# Designing a minibinder against a DUF4279 protein

The target is a DUF4279 domain-containing protein from Bacteroidota.

Target sequence: MKYQNLYIDFEPSWETYNKVTEIIGRIPQKHEKSEFDETNEPSTWWLQLLEDEENDIYVDFINVFMDLLEPKFDKLKNIGIEKENILIWLVYEYEQQCALGFNPKELERLGKNGIALNIDCHERRK

Starting minibinder: GMSPIERYRELLRQLKENPNSRELLEQALPVLQEIAREFPDDEKIRYDVYREFWRVQRALRKL

Structure prediction before any mutation:
Amino acid sequence: MKYQNLYIDFEPSWETYNKVTEIIGRIPQKHEKSEFDETNEPSTWWLQLLEDEENDIYVDFINVFMDLLEPKFDKLKNIGIEKENILIWLVYEYEQQCALGFNPKELERLGKNGIALNIDCHERRK
Amino acid sequence: GMSPIERYRELLRQLKENPNSRELLEQALPVLQEIAREFPDDEKIRYDVYREFWRVQRALRKL
Repeated sequence: MKYQNLYIDFEPSWETYNKVTEIIGRIPQKHEKSEFDETNEPSTWWLQLLEDEENDIYVDFINVFMDLLEPKFDKLKNIGIEKENILIWLVYEYEQQCALGFNPKELERLGKNGIALNIDCHERRK
Repeated sequence: GMSPIERYRELLRQLKENPNSRELLEQALPVLQEIAREFPDDEKIRYDVYREFWRVQRALRKL
């Protein structure tokens, strides 16, 4: 199974969390307190794409997330969110083999905008 | 013995007092890796640990 997450980090604040929702224009995944946070105020906003269970074409998730982000970088900066606070995360739960490939144009788009991509590749557990 | 989570929380307390300590930041990285290995199936903990790891790496680059 593959799924793709966008994370936006900030100083703990419901006000900031709600502003990010308004700026991005998407309903985020449910907030859960970080294991290392001392308050119940959110310090992370995140969105998950649902993967098509039949194929690997969701390498295209980079363009989906970048389309959401690129027109909004100035607005995010105005509320104290820099590009270094943003992370795109690919999670791949494999059964036998973890094989990944990325389109060079997608990688170029990430690099030009300074947005990190992390990959969490782990064996599926029952 | 202190669990890896408890050890990292203690490093966080020390970092509040001394946020630019290379020594404390470098100590944090292996502890975060221990936490990730202890909870391989907990997606929330993996994200929480990764976020901390990224923050520590960025702080180290700024020194």

All structures and binding effects here are computed, not measured, and may be mistaken.

## Helix 3 and the target's loops

In the binder's helix 3, K44 hydrogen-bonds to the backbone of target K33, K62 forms a salt bridge with target E84, and E43 has no steady partner. Can you say whether E43S/K44N/K62V raises binding? It doesn't; predicted binding falls. N44 only grazes target E32, while S43 and V62 hold nothing. Losing both lysine contacts is the likely cost. The starting design remains the parent, the best so far, which only an improved mutant replaces.

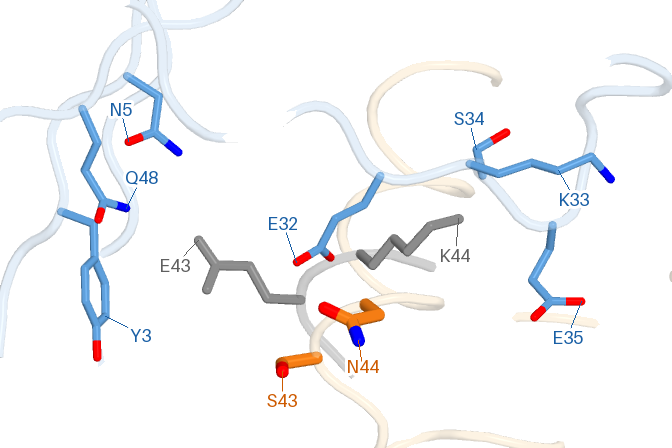
K44N and E43S near target E32, K33 and Y3, with old side chains gray, new ones orange and target residues blue. Only one of the repeated predictions is pictured each time, with dashes for its possible hydrogen bonds; the text counts only contacts that most of the models share.

Binder R9, in helix 1, pairs with target E35, while D48 lies along target S34 to F36 and bonds to the E35 backbone. What does R9V/D48P do to affinity? It leaves it about level, by prediction, so the parent stays. The bonds to E35 go, but P48 still rests on target S34 and F36, and binder L12 joins it at F36. Nonpolar contact may make up the difference.

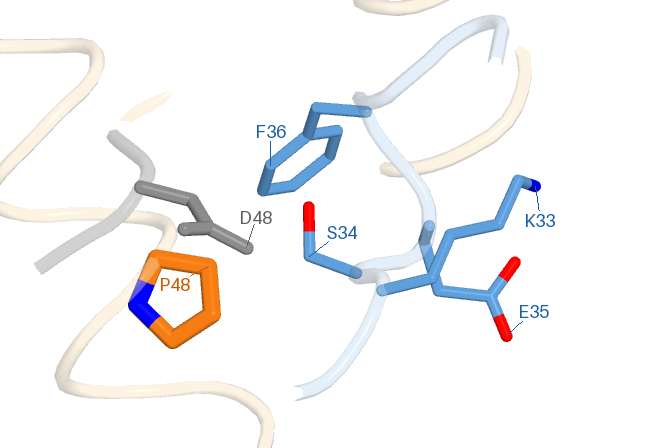
D48P beside target S34, E35 and F36.

## The target's strands and their borders

Binder Y47 and Y50, in helix 3, both lean on target W89. If we make Y47F/Y50Q, do we lose affinity? No, we are predicted to gain it, and this mutant becomes the parent. F47 only brushes target W89 and V91, while Q50 touches W89 and D120. A flexible amide may fit better between an aromatic ring and an acid, though neither substitution is tested alone.

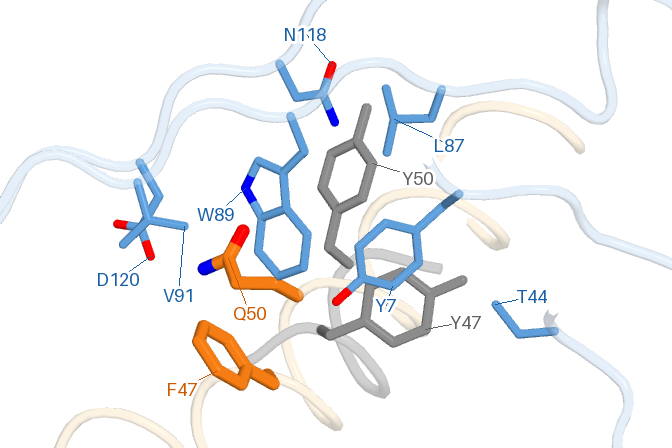
Y47F/Y50Q with target W89, V91 and D120.

Binder K16 and K62 pair with target E38 and E84, and R46 lies against target H122. What happens when K16R/R46K/K62E is introduced? Predicted affinity falls sharply. R16 keeps its salt bridge and K46 hydrogen-bonds to H122, but E62 loses E84, and binder R51 loses target D37. Putting an acid where a lysine met an acid is the likeliest culprit.

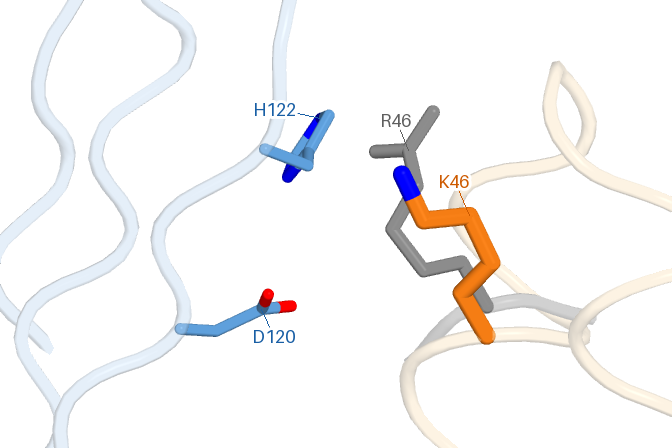
R46K near target D120 and H122.

Binder R9 holds target E35 by charge and a backbone hydrogen bond, and P40, in the loop before helix 3, touches target R125. Suppose R9K/P40I were introduced: what would happen to binding? It is predicted to improve, and this mutant is carried forward. K9 keeps both bonds and also lays its chain against E35 and target F36, while I40 still touches R125. The added packing may help.

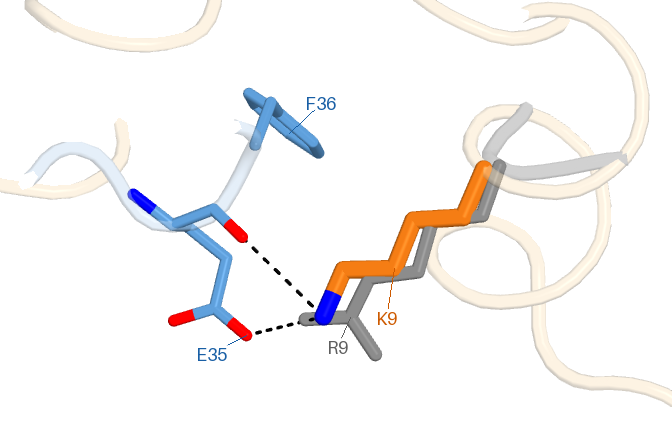
R9K beside target E35 and F36.

Binder I5, in helix 1, skims target E35 and F36. In helix 3, R51 rests on target T44, and W54 covers target D9 and N85 to L87. Does I5A/R51M/W54F raise binding? It doesn't; the prediction is weaker. M51 adds target Y7 and D9, F54 keeps only N85 and L87, and A5 loses touch. Either shrunken side chain could be responsible, but this mutant cannot tell us.

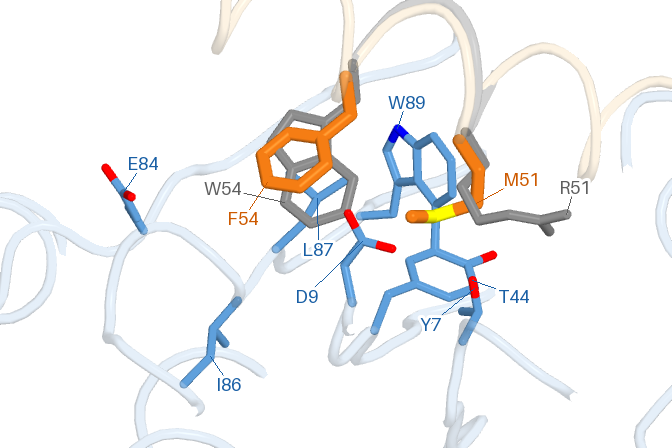
R51M/W54F with target Y7, D9, T44 and L87.

Binder K44 bonds to the target K33 backbone, E52 touches target F36, and W54 spans the patch around target L87. What does K44H/E52L/W54L do to affinity? It greatly reduces it in the model. L52 keeps F36, but H44 has no steady partner, L54 retains only L87, and binder D48 loses its bond to target E35. The binder seems to loosen at loop and strands together.

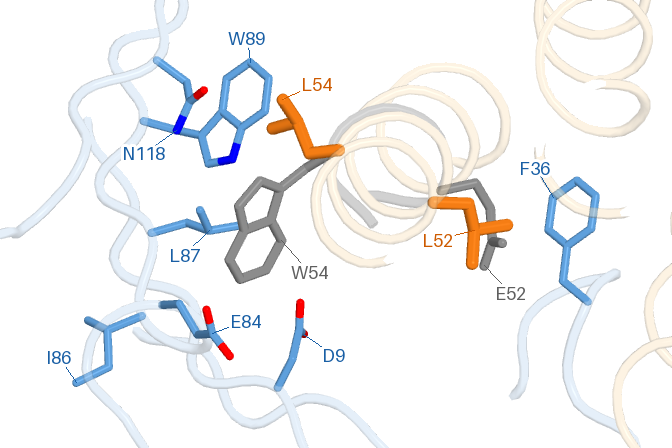
E52L/W54L with target F36, D9 and L87.

Binder K9 and D48 both bond to the backbone of target E35, K9 also pairing with its charge, and E43 hydrogen-bonds to target Y3. If we make K9A/E43I/D48Y, do we lose affinity? Yes, predicted affinity falls steeply. I43 still touches Y3, Y48 meets only target F36, and A9 hardly reaches it. Binder K16 and K44 also lose their original bonds. R9V/D48P gave up E35 without such a cost, so the bulky tyrosine may be disturbing the loop.

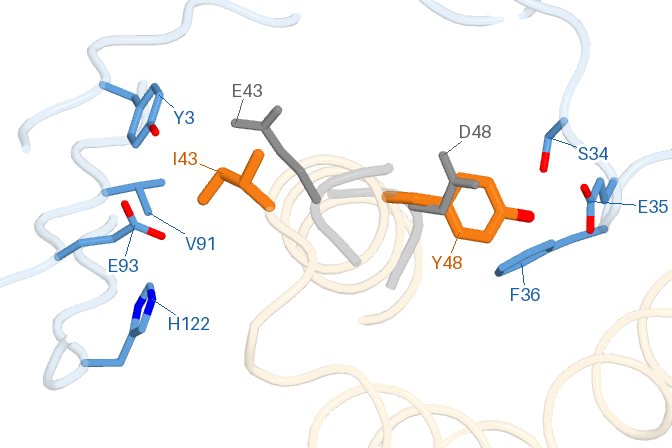
E43I/D48Y with target Y3, S34, E35 and F36.

Binder F47 sits against target V91, R51 against T44, and W54 across D9 and N85 to L87. What happens when F47R/R51M/W54F goes in? Predicted affinity rises, giving a new parent. R47 forms a salt bridge with target E32 and lies on W46, M51 meets Y7 and D9, and F54 covers N85 and L87. Binder Q50 gains a hydrogen bond to target Y7. The same R51M/W54F pair lost ground alongside I5A, so the difference points to gaining R47, keeping I5, or both.

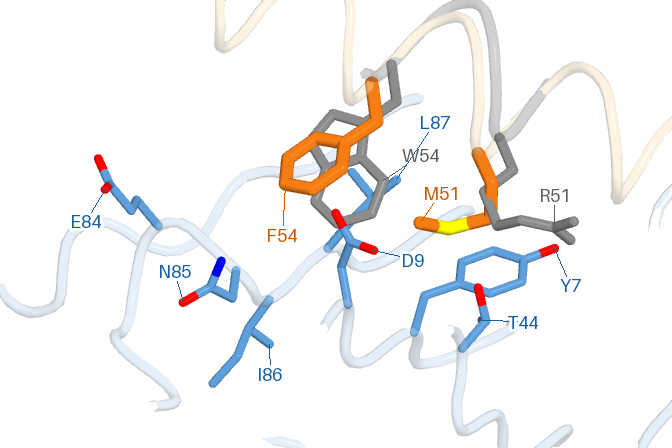
R51M/W54F with target Y7, D9, N85 and L87.

## Along the face of helix 3

Binder Q50 bonds to target Y7 and touches W89, E52 lies on target F36 near the like-charged D37, and E23, in helix 2, has no steady contact. Suppose we introduced E23A/Q50H/E52P: how would binding respond? The model expects it to weaken. A23 stays out of contact, H50 bonds to target Y7 and D120, and P52 keeps F36. These contacts don't explain the loss, but proline within a helix removes a backbone hydrogen bond and may distort it.

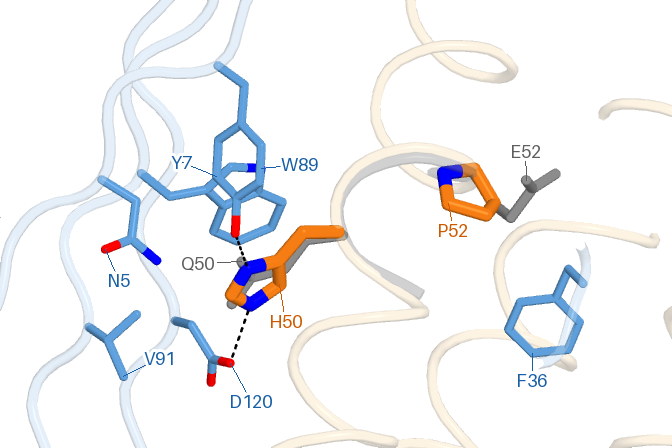
Q50H/E52P with target Y7, F36, W89 and D120.

Binder E52 again starts against target F36, while R58 pairs with target D9 and bonds to the E84 backbone. Would you say E52P/R58K raises binding? It doesn't; computed binding drops. P52 scarcely reaches F36, and K58 touches E84 without making either bond. Lysine keeps the charge but lacks arginine's broad hydrogen-bonding head, which may matter alongside any strain from proline.

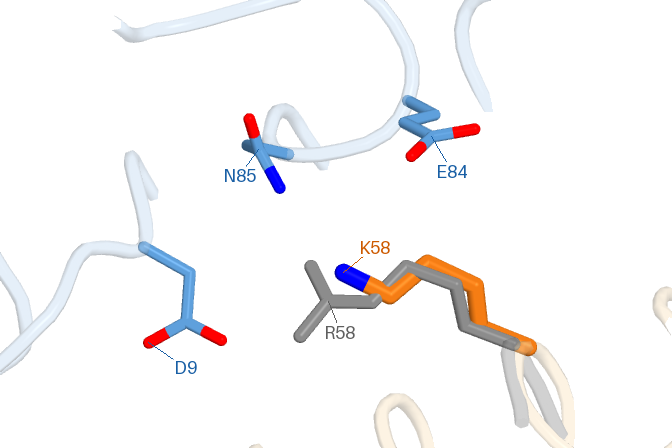
R58K near target D9, E84 and N85.

Binder R47 pairs with target E32 and lies on W46, and R58 links target D9 and E84. What does R47H/R58Y do to affinity? It reduces it, according to the prediction. H47 contacts target Y7 and W46, and Y58 rests on E84, but both salt bridges vanish, as does the one from binder K62 to E84. Rings are probably poor replacements for so much charge pairing.

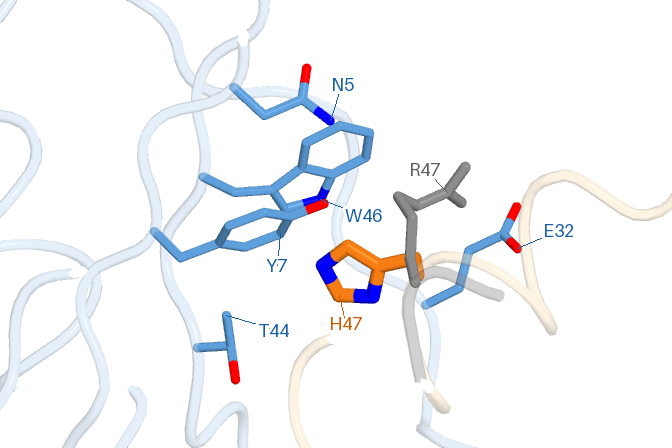
R47H with target Y7, E32 and W46.

Binder R46 pairs with target D120 and hydrogen-bonds to H122, whereas R37, in helix 2, has no lasting partner. If we make R37V/R46F, do we lose affinity? No, predicted affinity is about the same, and the parent is retained. F46 settles against target V91 and D120, and V37 grazes R125. Packing apparently can stand in for this salt bridge.

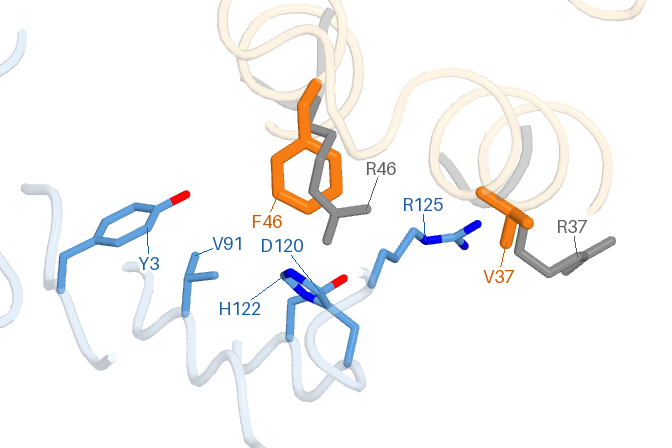
R37V/R46F with target V91, D120, H122 and R125.

Binder V49 touches target F36, and its neighbor Q50 meets target Y7 and W89. What happens to affinity with V49I/Q50W? It falls in the prediction. I49 keeps F36, and W50 lies on W89 and bonds to target D120 instead of Y7. Both side chains grow, so crowding is plausible. Position 50 has also fared better in a mutant that removed its tyrosine.

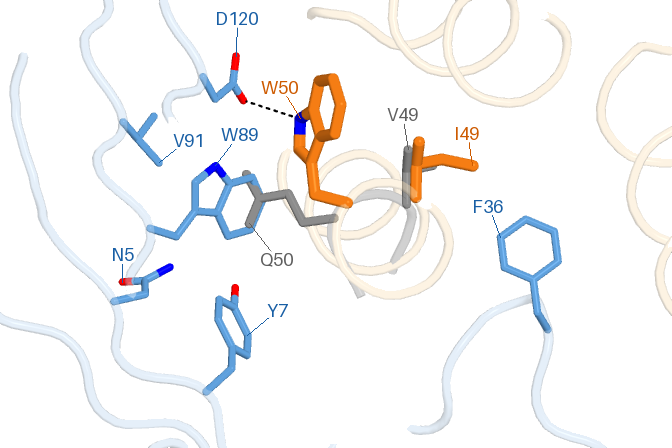
V49I/Q50W with target Y7, F36, W89 and D120.

## Around target F36, W89 and D120

Binder Y8 and K9, in helix 1, and I35, in helix 2, all touch target F36, and K9 also pairs with E35. Suppose Y8V/K9R/I35T were introduced: what then? Binding is expected to weaken. V8 still reaches F36 and R9 holds both target residues, but T35 loses contact. Smaller or more polar side chains probably make a poorer pocket for the ring, even though other binder residues move in.

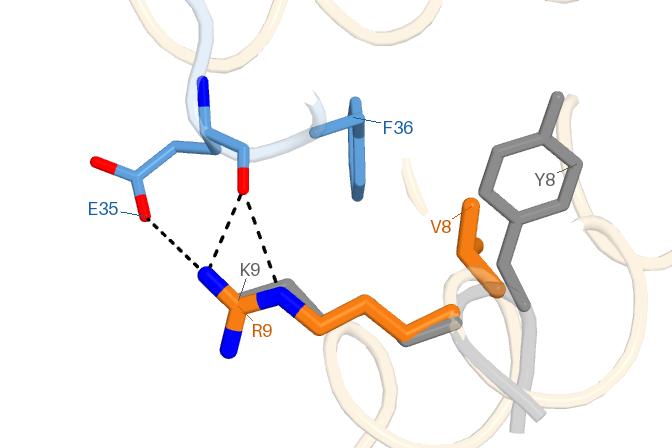
Y8V/K9R beside target E35 and F36.

Binder L12, in helix 1, only just reaches target F36, while Q50 bonds to target Y7 and touches W89. Does L12M/Q50S raise binding? It doesn't; predicted binding is flat, and the parent stands. M12 makes firmer contact with F36, and S50 keeps W89 but loses Y7. Either that hydrogen bond is worth little or the methionine compensates.

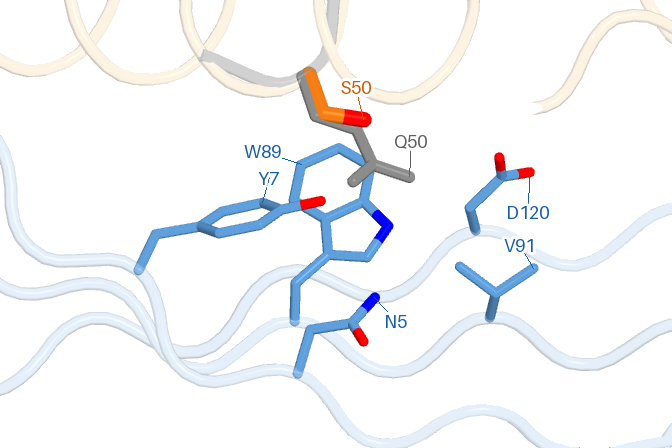
Q50S with target Y7, W89 and D120.

Binder R46 engages target D120 and H122, and M51 lies on target Y7 and D9. What does R46Y/M51Y do to affinity? It lowers the predicted affinity. Y46 trades its salt bridge for a hydrogen bond to D120, Y51 touches target Y7 and T44, and both it and binder R55 lose their packing against D9. Since a ring at 46 was tolerated earlier, suspicion leans toward the bulk at 51.

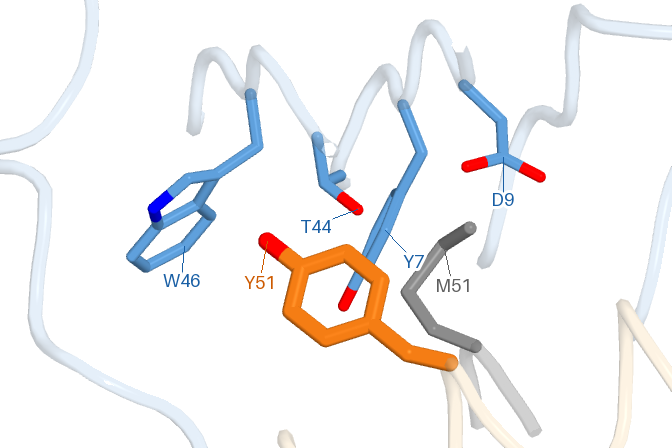
M51Y with target Y7, D9, T44 and W46.

Binder R47 meets target E32 and W46, and F54 covers target N85 and L87. If we make R47D/F54W, do we lose affinity? No, it is roughly kept in the model, and the parent is unchanged. D47 loses both partners and sits near the like-charged target D120, while W54 regains target D9 and I86. The larger ring may offset the loss, or the E32 salt bridge may matter less than it appears to.

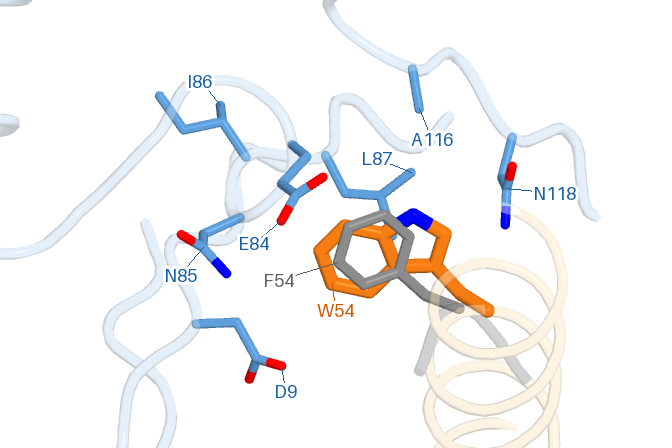
F54W with target D9, N85, I86 and L87.

Binder K44 and D48 bond to the backbone of target K33 and E35, and Q50 bonds to target Y7. What happens when K44Q/D48M/Q50D is introduced? Computed affinity falls. Q44 touches target E32 and M48 lies along S34 to F36, but neither makes a backbone bond. D50 bonds to target W89 yet sits close to D120. Repulsion there and a looser hold on the loop could both contribute.

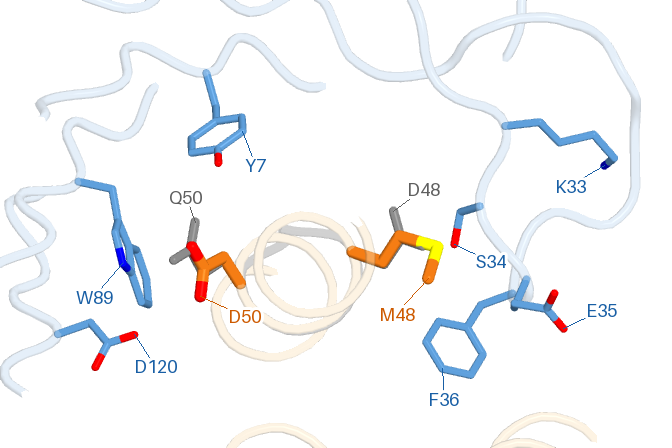
D48M/Q50D with target E35, F36, W89 and D120.

## What the target asks of a binder

The best design is the F47R/R51M/W54F mutant, which differs from the start by R9K/P40I/Y47R/Y50Q/R51M/W54F. It is predicted to bind far better than the start, with a confidently modelled interface.

Final sequence: GMSPIERYKELLRQLKENPNSRELLEQALPVLQEIAREFIDDEKIRRDVQMEFFRVQRALRKL

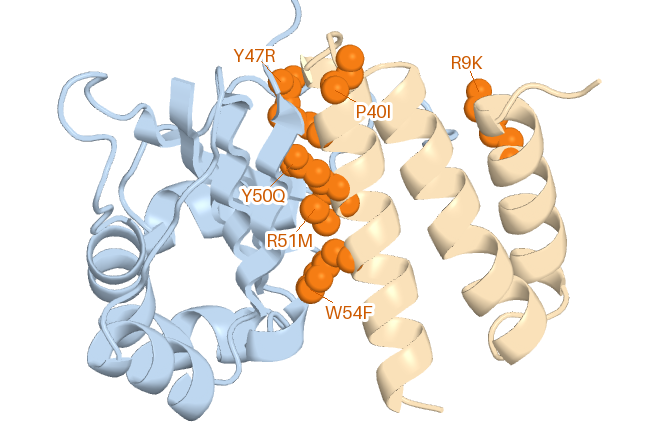
The final complex, with the target pale blue, the binder pale orange and side chains that differ from the start as orange spheres.

The predictions favor enclosing target F36 with binder Y8, I35, V49 and the chain of K9, while K44 and D48 hold the backbone of the same loop. Against the target's strands, they favor a modest, neutral polar side chain at 50, methionine at 51 and an aromatic ring at 54, either phenylalanine or tryptophan.

They also favor positive charge facing the target's acids: binder K9 at E35, K16 at E38, R55 and R58 at D9, and K62 at E84. Binder R46 and R47 pair with target D120 and E32, though each could be replaced in one mutant with little predicted change.

The predictions discourage proline at 52, tyrosine at 48 or 51, large rings or an acid at 50, leucine at 54, and replacing K44, R58 or K62. Every substitution came with others, so these are leanings, firmest where several mutants agree.